A nanobody against a GerMN domain-containing protein

The target is the GerMN domain-containing protein from Eubacteriales, possibly one domain of it: MKKKMAALLLAFGVLAGCAPQGQQEPISSQAGSSAAPEAQYEQVTLYLPNENADGMVEENAKIEVTDSAGKVEDMVQALVSSGALPEGTETLAVNWKDDCLSVDLNQAFADGIQNSGTAGETMILASLVNTLWAYYEPAELVLTVDGDPLETGHNIYDQPFTAPYTFE
The starting nanobody, numbered straight along the chain: QVKLQESGGGLVQPGGSLRLSCASSVPISIFKFMGWYRQAPGKQRELVAGITSRGRTNYADSVKGRFTISRDDAKNTVFLQMNSLTTEDTAVYYCNAFDADGSGPKDYWGQGTQVTVSS

A model of the two together, with the target as the first chain:
Amino acid sequence: MKKKMAALLLAFGVLAGCAPQGQQEPISSQAGSSAAPEAQYEQVTLYLPNENADGMVEENAKIEVTDSAGKVEDMVQALVSSGALPEGTETLAVNWKDDCLSVDLNQAFADGIQNSGTAGETMILASLVNTLWAYYEPAELVLTVDGDPLETGHNIYDQPFTAPYTFE
Amino acid sequence: QVKLQESGGGLVQPGGSLRLSCASSVPISIFKFMGWYRQAPGKQRELVAGITSRGRTNYADSVKGRFTISRDDAKNTVFLQMNSLTTEDTAVYYCNAFDADGSGPKDYWGQGTQVTVSS
């Protein structure tokens, strides 16, 4: 009977350079709805830490062919299942517009990074960034946690990613 | 084996221009990202400009409006046009390519080309 304050969510404090909450796909672009009776899948490349945590290996995974929010969540969960992202990591919001991919993650992602040391932080971020980059090829990639820039004990990520992580 | 070969570096006066080339031994269309990085003495290597296989570009703030990255898929080459050079642009410039073909985790580096901006 009382109103529910679903005040959810709305992220503020987003990184400059990309609009983290833009308008997404117009409804009219879905007029040719797929009549596929079953979910369609595509293969994607996951980037995972190598055994020495000084580079990456690749692994194929399947994601469901859905909107960008569903695809990002599927890739995130595939990375979690492979051990590349902290347990409990989930996407809260995704925006793919104007060649900018913005992904808001839950606190479990930040907590797992905080507990991983500098090398672990780099491997976690490289896994997510390079996996998303290979799929979307964005001009910019913005990662936030609960609407705020990711802050670790080592870094504040308040600028967009503009390239994949590299290893020598 | 993928090989990247940079060329076009050299000595130039402030305000001058150079054009760097990165020739690939394989079609550049297979890479999801190619970029120019630079490293000045005593500094970490930094991204200068990047280009995707779809032609999307990005630039470091320090070079926006002065540098232009481009690609020529027929020549398997990525270019960096550098205008209005300053001494702060003095560095070794490296070409990088991000491999996303699923055959193993590779990014590829050229050997680098020296750019020296000095009067």
């Amino acid at each position: 009977m009382k109103k529910k304050m679903a005040a959810l969510l709305l992220a503020f404090g987003v990184l400059a350079g990309c609009a983290p909450q833009g308008q997404q796909e117009p409804i009219s672009s879905q007029a040719g709805s797929s009549a596929a009776p079953e979910a369609q899948y595509e293969q994607v490349t996951l980037y995972l830490p190598n055994e020495n945590a000084d580079g990456m290996v690749e692994e194929n995974a399947k994601i469901e062919v859905t909107d960008s929010a569903g695809k990002v969540e599927d890739m995130v969960q595939a990375l979690v299942s492979s051990g590349a992202l902290p347990e409990g990591t989930e996407t809260l919001a995704v925006n793919w517009k104007d060649d900018c991919l913005s992904v808001d993650l839950n606190q479990a992602f930040a907590d797992g990074i905080q507990n991983s040391g500098t090398a672990g932080e780099t491997m976690i971020l490289a896994s997510l960034v390079n996996t998303l980059w290979a799929y979307y090829e964005p001009a910019e990639l913005v990662l936030t946690v609960d609407g705020d820039p990711l802050e670790t004990g080592h870094n504040i990520y308040d600028q967009p990613f503009t390239a994949p992580y590299t290893f020598e | 084996q993928v090989k990247l070969q940079e060329s076009g570096g050299g000595l130039v006066q402030p305000g001058g221009s150079l054009r760097l080339s990165c020739a690939s031994s394989v079609p550049i269309s297979i890479f999801k990202f190619m970029g120019w990085y630079r490293q000045a003495p005593g500094k970490q290597r930094e991204l200068v400009a990047g280009i995707t296989s779809r032609g999307r570009t990005n630039y470091a703030d320090s070079v926006k409006g002065r540098f232009t990255i481009s690609r020529d898929d027929a020549k398997n080459t990525v270019f960096l046009q550098m205008n209005s050079l300053t001494t702060e642009d003095t560095a070794v410039y490296y070409c990088n390519a991000f491999d996303a073909d699923g055959s193993g985790p590779k990014d590829y580096w050229g050997q680098g080309t020296q750019v020296t901006v000095s009067s």

Every structure here is computed, and every change in binding reflects how a structure prediction model rates the variant's interface; nothing has been measured.

What happens when a ring is traded for a smaller greasy chain, and one positive residue for another? The mutant is F33L/R56K. In the first binding loop, Phe33 packs on the target's Trp133, Ala163 and Pro164. In the second, Arg56 packs on the target's Asp99, forms a salt bridge with it, and hydrogen-bonds through its side chain to the backbone of Glu137.

The mutant is predicted to bind far worse, and the template stays as it is. The model no longer settles on a placement for the binder, so neither new residue has contacts to read. Lys56 keeps the positive charge, so charge alone does not seem to be enough; leucine's missing ring may matter too, but the pair cannot be separated.

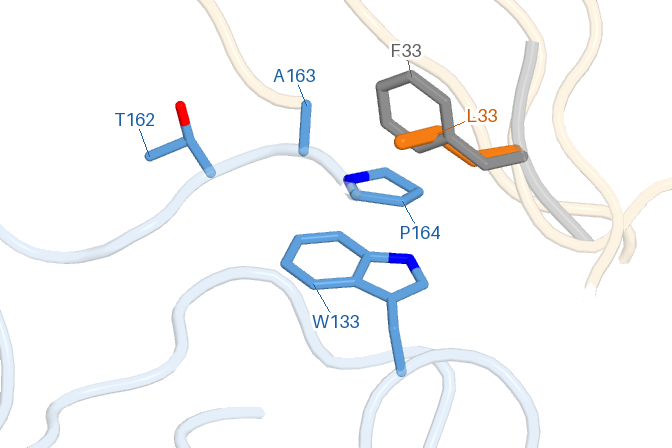
F33L in the first binding loop, laid onto the template's pose near Trp133, Ala163 and Pro164, with the old side chain gray, the new one orange and the target's residues blue. Only one of the repeated predictions is pictured each time, with dashes for its possible hydrogen bonds; the discussion ignores those that don't recur across predictions.

Does the third loop need its aromatic residue, or will any greasy side chain serve? The mutant is F98L/D99L. Phe98 packs on the target's Tyr47, Asn130, Ala134 and Pro164, while its neighbor Asp99 only grazes Tyr47 and Glu58.

By the model, this mutant is far less likely to bind than the template, which is kept. Again the predicted placement is too uncertain to give contacts. Leucine is greasy but has no ring, so a lost aromatic surface at 98 is a fair suspicion, though the mutation at 99 could share the blame.

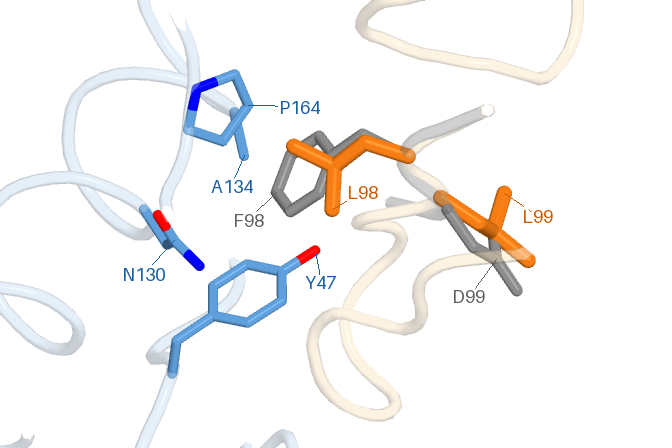
F98L and D99L in the third loop, laid onto the template's pose near Tyr47, Asn130, Ala134 and Pro164.

If a ring sits at 98, what does a bigger one do? The mutant is R54N/F98W. Arg54, in the second loop, makes only slight contact with the target's Glu137, and Phe98 has the contacts just described.

The mutant is predicted to bind better, so Asn54 and Trp98 both enter the template. Trp98 keeps every contact of Phe98 and adds the target's Trp133. Asn54 still only brushes Glu137. Elsewhere, Arg56 now also packs on Trp96 and Pro138 and hydrogen-bonds to the backbone of Tyr136. Tryptophan's larger aromatic surface is a likely contributor, but the two mutations arrive together.

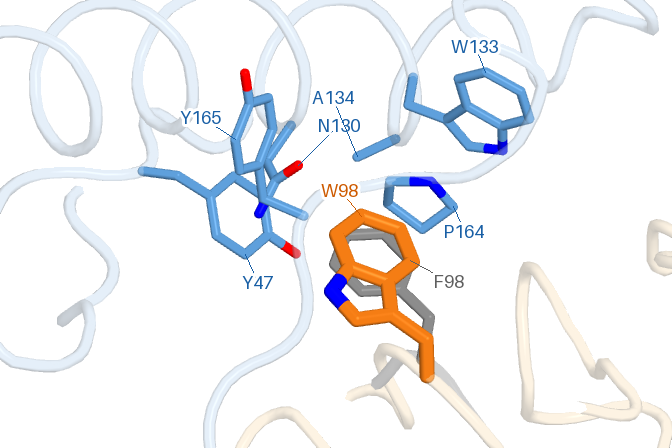
F98W in the third loop, with the target's Tyr47, Asn130, Trp133, Ala134 and Pro164.

Can greasy rings replace polar residues at two edges of the interface? The mutant is N54F/D107F. Asn54 barely meets Glu137. Asp107, in the third loop, packs on the target's Thr166 and Phe167, and its side chain hydrogen-bonds to the backbone of Phe167.

The model rates this mutant more likely to bind, and both phenylalanines are carried forward. Phe54 now packs properly on Glu137. Phe107 gives up the hydrogen bond but packs on Tyr165, Thr166 and Phe167. The added greasy surface probably outweighs the lost bond, though the gain belongs to the pair.

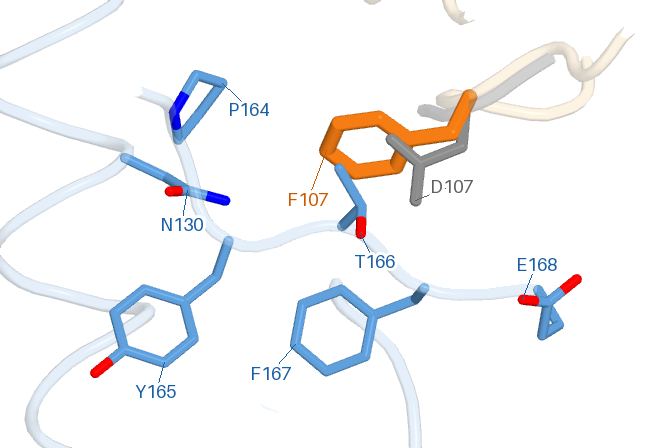
D107F in the third loop, with the target's Tyr165, Thr166 and Phe167.

What if Phe33 gains a hydroxyl while Arg56 shrinks and loses its charge? The mutant is F33Y/R56T. Phe33 packs on Trp133, Ala163 and Pro164. Arg56 packs on Trp96, Asp99, Pro138 and Ala139, holds its salt bridge with Asp99, and hydrogen-bonds to the backbones of Tyr136 and Glu137.

The prediction is much worse binding, and the template is unchanged. Tyr33 keeps all of Phe33's packing and even adds a hydrogen bond to the backbone of Thr162. Thr56 keeps only Ala139, and Lys32 loses its packing on Ala134. The short, uncharged threonine looks the likelier culprit, since it cannot pair with Asp99.

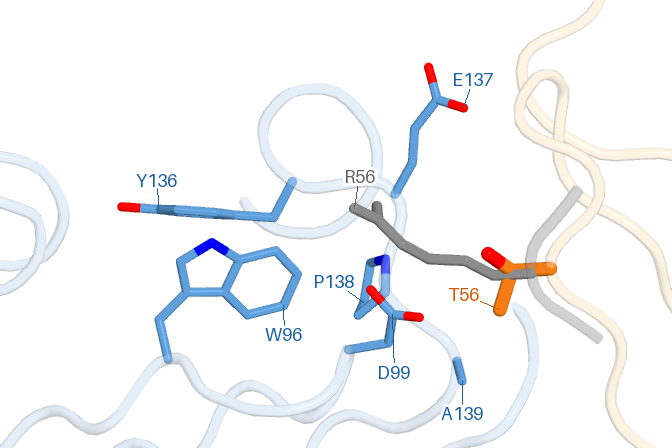
R56T in the second loop, with the target's Trp96, Asp99, Tyr136, Glu137 and Ala139.

How much rests on the residues that meet the target's Glu137? The mutant is K32T/S53T. Lys32, in the first loop, forms a salt bridge with Glu137, packs on it and on Ala134, and hydrogen-bonds to the backbone of Ala134. Ser53, in the second loop, hydrogen-bonds to Glu137 through both its backbone and its side chain.

Far worse, says the model, and the template stands. No reliable placement remains from which to read contacts. Threonine retains serine's hydroxyl at 53 but not lysine's charge at 32, so the missing charge opposite Glu137 is the more natural explanation, without being isolated.

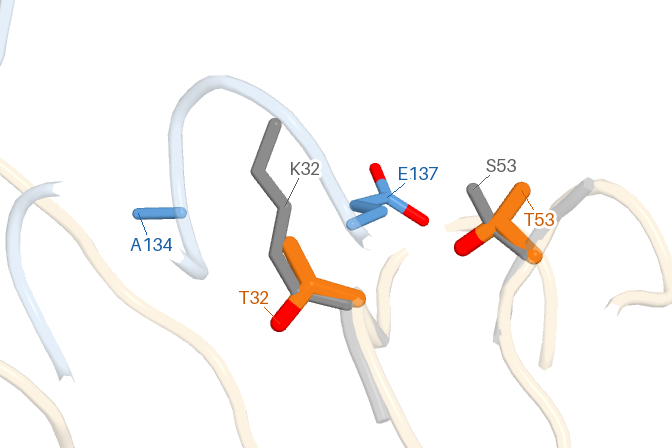
K32T and S53T, laid onto the template's pose near the target's Ala134 and Glu137.

Is the large ring at 98 still worth having now that its surroundings have changed? The mutant is W98F/D99A. Trp98 packs on Tyr47, Asn130, Trp133, Ala134 and Pro164; Asp99 just touches Glu58.

This mutant is predicted to bind better, so Phe98 returns and Ala99 joins it in the template. Phe98 keeps all those contacts except Asn130. Ala99 grazes Tyr47 and Glu58. Asn96 gains a hydrogen bond to Thr166, Phe107 trades Tyr165 for Met56, and Trp109 gains a hydrogen bond to the backbone of Phe167, while Lys32 loses its bond to the backbone of Ala134. Removing a negative charge near Glu58 may help, but the contacts do not settle which mutation matters.

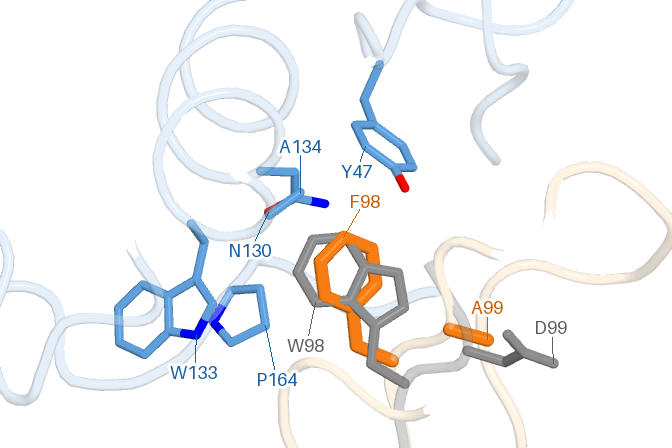
W98F and D99A in the third loop, with the target's Tyr47, Asn130, Trp133, Ala134 and Pro164.

Could a polar side chain work at 33 if a new positive charge faces Glu58? The mutant is F33Q/D101K. Phe33 still packs on Trp133, Ala163 and Pro164, and Asp101, in the third loop, lightly touches the target's Glu58.

It is much less likely to bind, by the model, and the template is retained. The binder's position becomes uncertain, so any attraction between Lys101 and Glu58 cannot be seen. Polar glutamine is probably a poor match for the greasy surface that Phe33 covers.

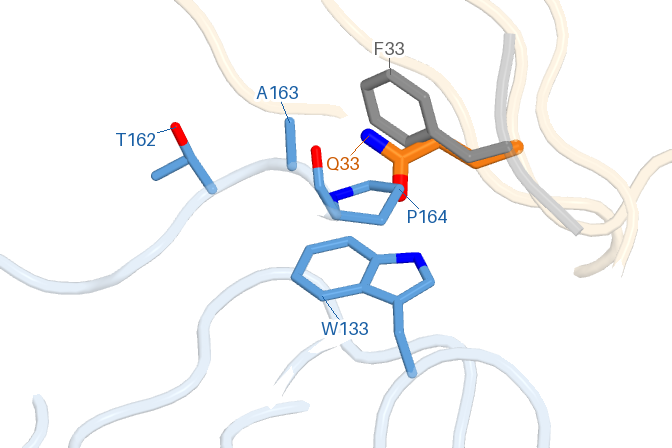
F33Q in the first loop, laid onto the template's pose near Trp133, Ala163 and Pro164.

Glu137 is negative, so would an arginine at 53 please it? The mutant is S53R/G102I. Ser53 makes its backbone and side-chain hydrogen bonds to Glu137, and Gly102, in the third loop, hydrogen-bonds to Glu58 through its backbone.

The expected binding drops sharply, and nothing is carried forward. With no dependable placement, the new contacts are unknown. Both replacements are much bulkier than the originals, so crowding is a reasonable guess; a favorable charge does not rescue the pair.

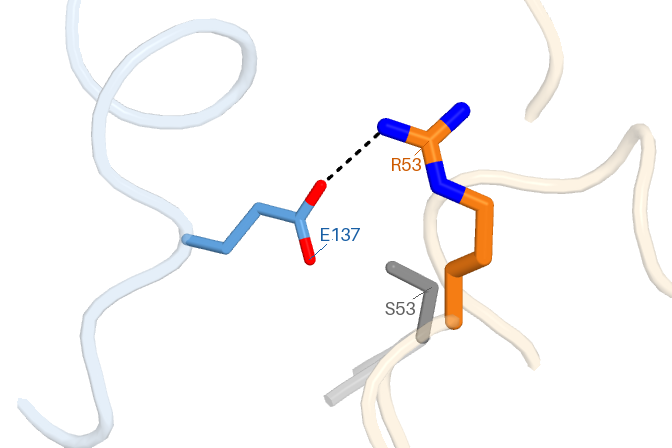
S53R in the second loop, with the target's Glu137.

Can an aromatic residue do arginine's work at 56? The mutant is R56Y/G102S. Arg56 now packs on Trp96, Asp99 and Ala139, with its salt bridge to Asp99 and its bonds to the backbones of Tyr136 and Glu137. Gly102 offers its backbone bond to Glu58.

The model predicts far worse binding, and Arg56 and Gly102 remain. Tyr56 does hydrogen-bond to Asp99 and packs on it and Ala139, and Ser102 keeps the backbone bond to Glu58. But Thr52 no longer packs on Glu137, Ser53 loses its backbone bond there, and Asn96 loses Thr166. Tyrosine's lack of positive charge is a likely part of the cost.

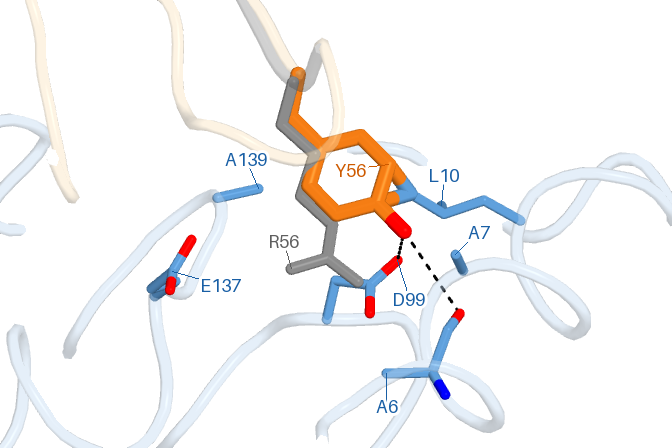
R56Y in the second loop, with the target's Asp99, Glu137 and Ala139 among the residues drawn.

What does restoring the original aspartate at 107 do in the improved setting? The mutant is A100P/F107D. Ala100 has only faint contact with Tyr47 and Glu58, while Phe107 packs on Met56, Thr166 and Phe167.

The mutant is predicted to bind worse, a plain loss rather than a collapse, and the template is kept. Asp107 recovers its hydrogen bond to the backbone of Phe167 but packs only on Thr166. Pro100 packs on Thr45, Asp101 gains a backbone bond to Glu58, and Lys106 reaches Met56, while Asn96 loses Thr166. Less greasy surface at 107 fits the result, with proline's share unknown.

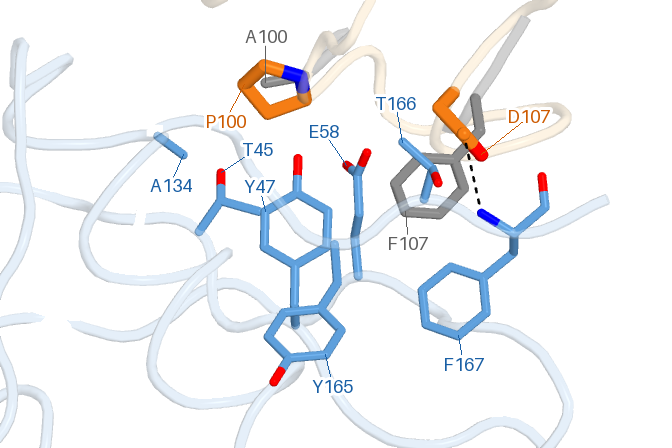
F107D and A100P in the third loop, with the target's Thr45, Tyr47, Glu58, Thr166 and Phe167.

Would greasy, branched side chains suit both the second and third loops? The mutant is T52L/F98V. Thr52 packs on Glu137, and Phe98 packs on Tyr47, Trp133, Ala134 and Pro164.

Much worse again, by prediction, so the template does not move. The model finds no placement it trusts. Valine is smaller than phenylalanine and has no ring, which may leave the surface around Trp133 poorly covered; the effect of Leu52 stays hidden.

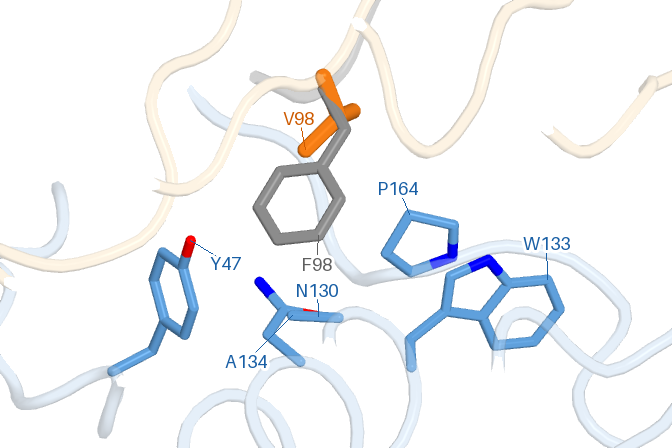
F98V in the third loop, laid onto the template's pose near Tyr47, Trp133, Ala134 and Pro164.

How does the binder fare with both phenylalanines cut back? The mutant is F54G/F98L. Phe54 packs on Glu137, and Phe98 on its four target residues, Tyr47, Trp133, Ala134 and Pro164.

The mutant is far less likely to bind, by the model, and both phenylalanines stay. Its placement is lost, so no contacts can be compared. Removing one side chain and one ring plausibly costs too much packing, but the shares are unclear.

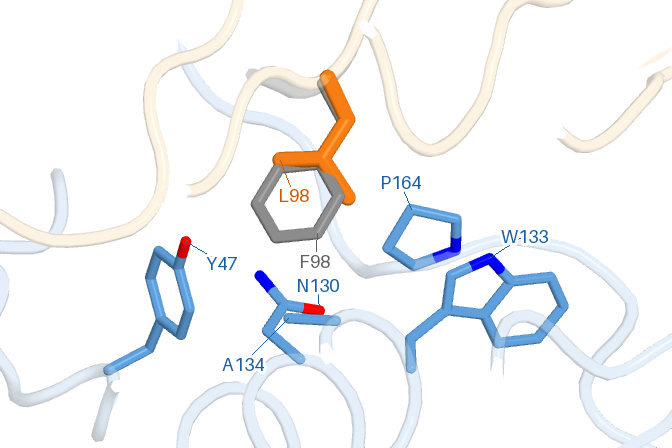
F98L in the third loop, laid onto the template's pose near Tyr47, Trp133, Ala134 and Pro164.

Can length without charge hold position 56? The mutant is R56M/K106L. Arg56 has its salt bridge, packing and backbone bonds as before; Lys106, in the third loop, packs on Tyr47 and Glu58.

Predicted binding is far worse, and the template is unchanged. Met56 still packs on Asp99 and Ala139, and Leu106 packs on Tyr47, Met56 and Glu58. Phe107 swaps Met56 for Tyr165, and Asn96 loses Thr166. Since packing largely survives, the missing charge and hydrogen bonds at 56 are the likelier weakness.

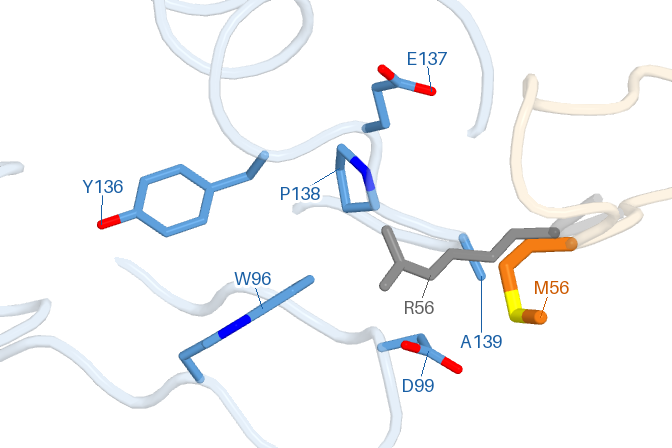
R56M in the second loop, with the target's Trp96, Asp99, Tyr136, Glu137 and Ala139.

And a short polar residue at 56, paired with aspartate at 107? The mutant is R56S/F107D. Arg56 bridges to Asp99 and bonds to the backbones of Tyr136 and Glu137; Phe107 packs on Met56, Thr166 and Phe167.

The model expects much poorer binding and gives no trustworthy placement, so the template holds. Serine has neither arginine's reach nor its charge, which probably hurts, and Asp107 may add to the damage.

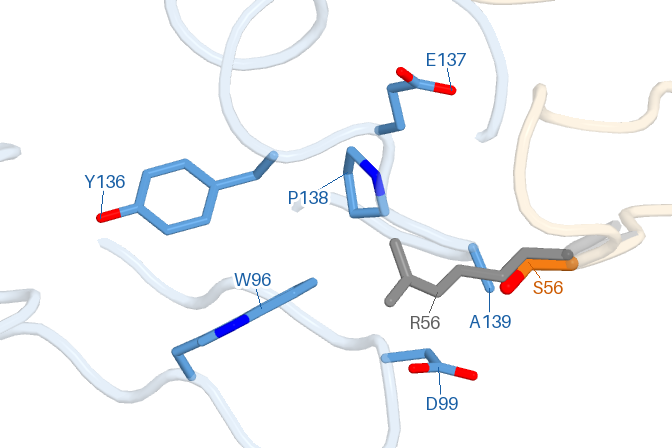
R56S in the second loop, laid onto the template's pose near Trp96, Asp99, Tyr136, Glu137 and Ala139.

Might asparagine, able to hydrogen-bond but uncharged, be a gentler substitute? The mutant is R56N/K106R. Arg56 has the same contacts as before, and Lys106 packs on Tyr47 and Glu58.

The mutant is predicted to bind worse, though not drastically so, and the template remains. Asn56 packs on Asp99 and Ala139 and keeps the hydrogen bond to the backbone of Glu137, but has no salt bridge. Arg106 holds no lasting contact with the target. Partial replacement of arginine's bonding may explain the milder loss, but position 106 changes too.

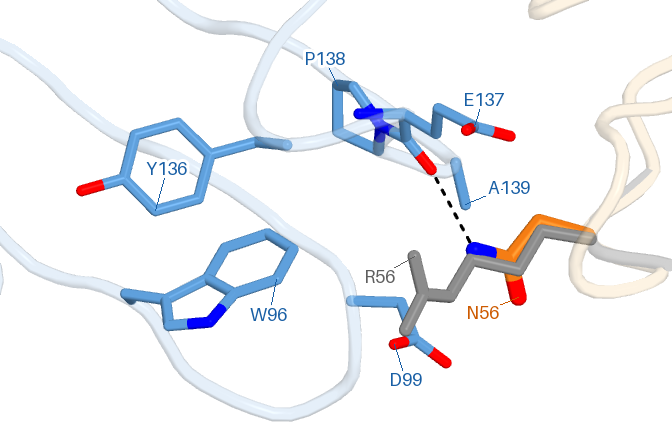
R56N in the second loop, with the target's Trp96, Asp99, Tyr136, Glu137 and Ala139.

If the ring leaves 98, can a new one at 101 make up for it? The mutant is F98L/D101F. Phe98 packs on Tyr47, Trp133, Ala134 and Pro164, and Asp101 barely reaches Glu58.

It is predicted to bind far worse, and neither mutation is kept. No placement is firm enough to show what Phe101 touches. An aromatic residue nearby evidently does not rescue this pair, which fits a need for the ring at 98 itself.

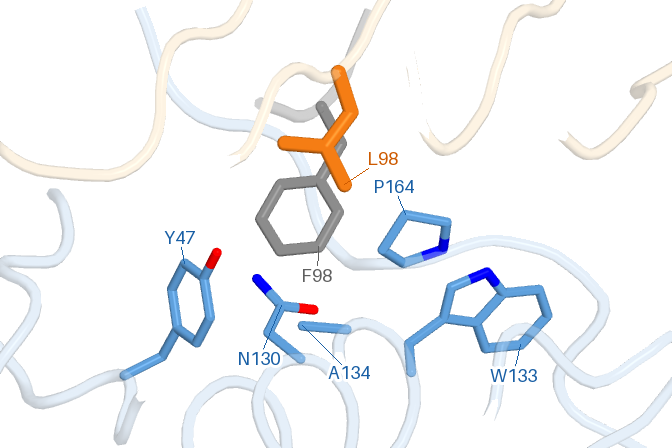
F98L in the third loop, with the target's Tyr47, Trp133, Ala134 and Pro164.

Does a ring at 98 suffice if it is polar, and can tyrosine stand in for Lys32? The mutant is K32Y/F98H. Lys32 packs on Ala134 and Glu137 and bridges to Glu137; Phe98 has its usual four partners.

The model puts this mutant far below the template, which stands, and its placement is uncertain. Tyrosine lacks lysine's positive charge, and histidine is a smaller, more polar ring than phenylalanine. Either could be responsible.

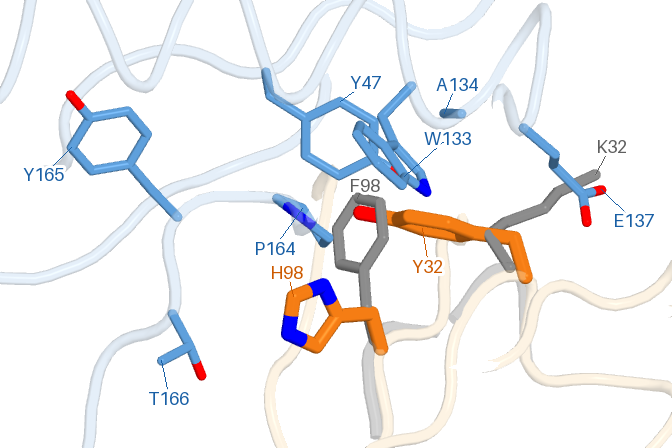
K32Y and F98H, laid onto the template's pose near Tyr47, Trp133, Ala134, Glu137 and Pro164.

The best design is therefore the template that carries Phe54, Ala99 and Phe107, with phenylalanine back at 98. It is predicted to bind far better than the starting nanobody: QVKLQESGGGLVQPGGSLRLSCASSVPISIFKFMGWYRQAPGKQRELVAGITSFGRTNYADSVKGRFTISRDDAKNTVFLQMNSLTTEDTAVYYCNAFAADGSGPKFYWGQGTQVTVSS

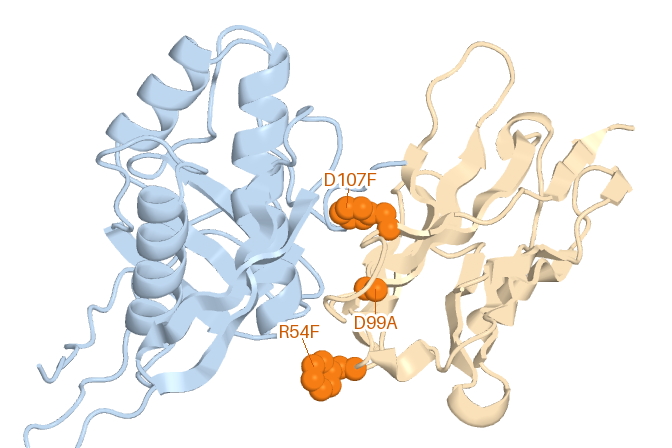
The whole final complex, with the target pale blue, the binder pale orange and the side chains that differ from the start shown as orange spheres.

What, then, does this target want from a binder? The predictions favor a large, greasy aromatic residue at 98, against Tyr47, Trp133, Ala134 and Pro164. Phenylalanine and tryptophan both appear in improved designs, while every mutant with leucine, valine or histidine there falls far behind, always with a second mutation present. They favor arginine at 56, where it pairs with the target's Asp99 and reaches the backbones of Tyr136 and Glu137. Lysine, threonine, tyrosine, methionine, serine and asparagine all come with losses, so neither charge, length nor hydrogen bonding alone appears to be enough.

Around the target's Glu137, keeping Lys32 and Ser53 is the safer course: lysine offers the matching charge, and serine is small and hydrogen-bonds. Phe33 suits the greasy patch of Trp133, Ala163 and Pro164, and polar glutamine is best avoided there; tyrosine keeps the packing, but its own effect is unresolved. At 107, phenylalanine looks better than aspartate, and at 54 phenylalanine appears in a gain and glycine in a loss, all in paired changes. Gly102 is best left small, since its backbone meets Glu58. Lys106 and Ala99 are less certain, because neither has been tested alone.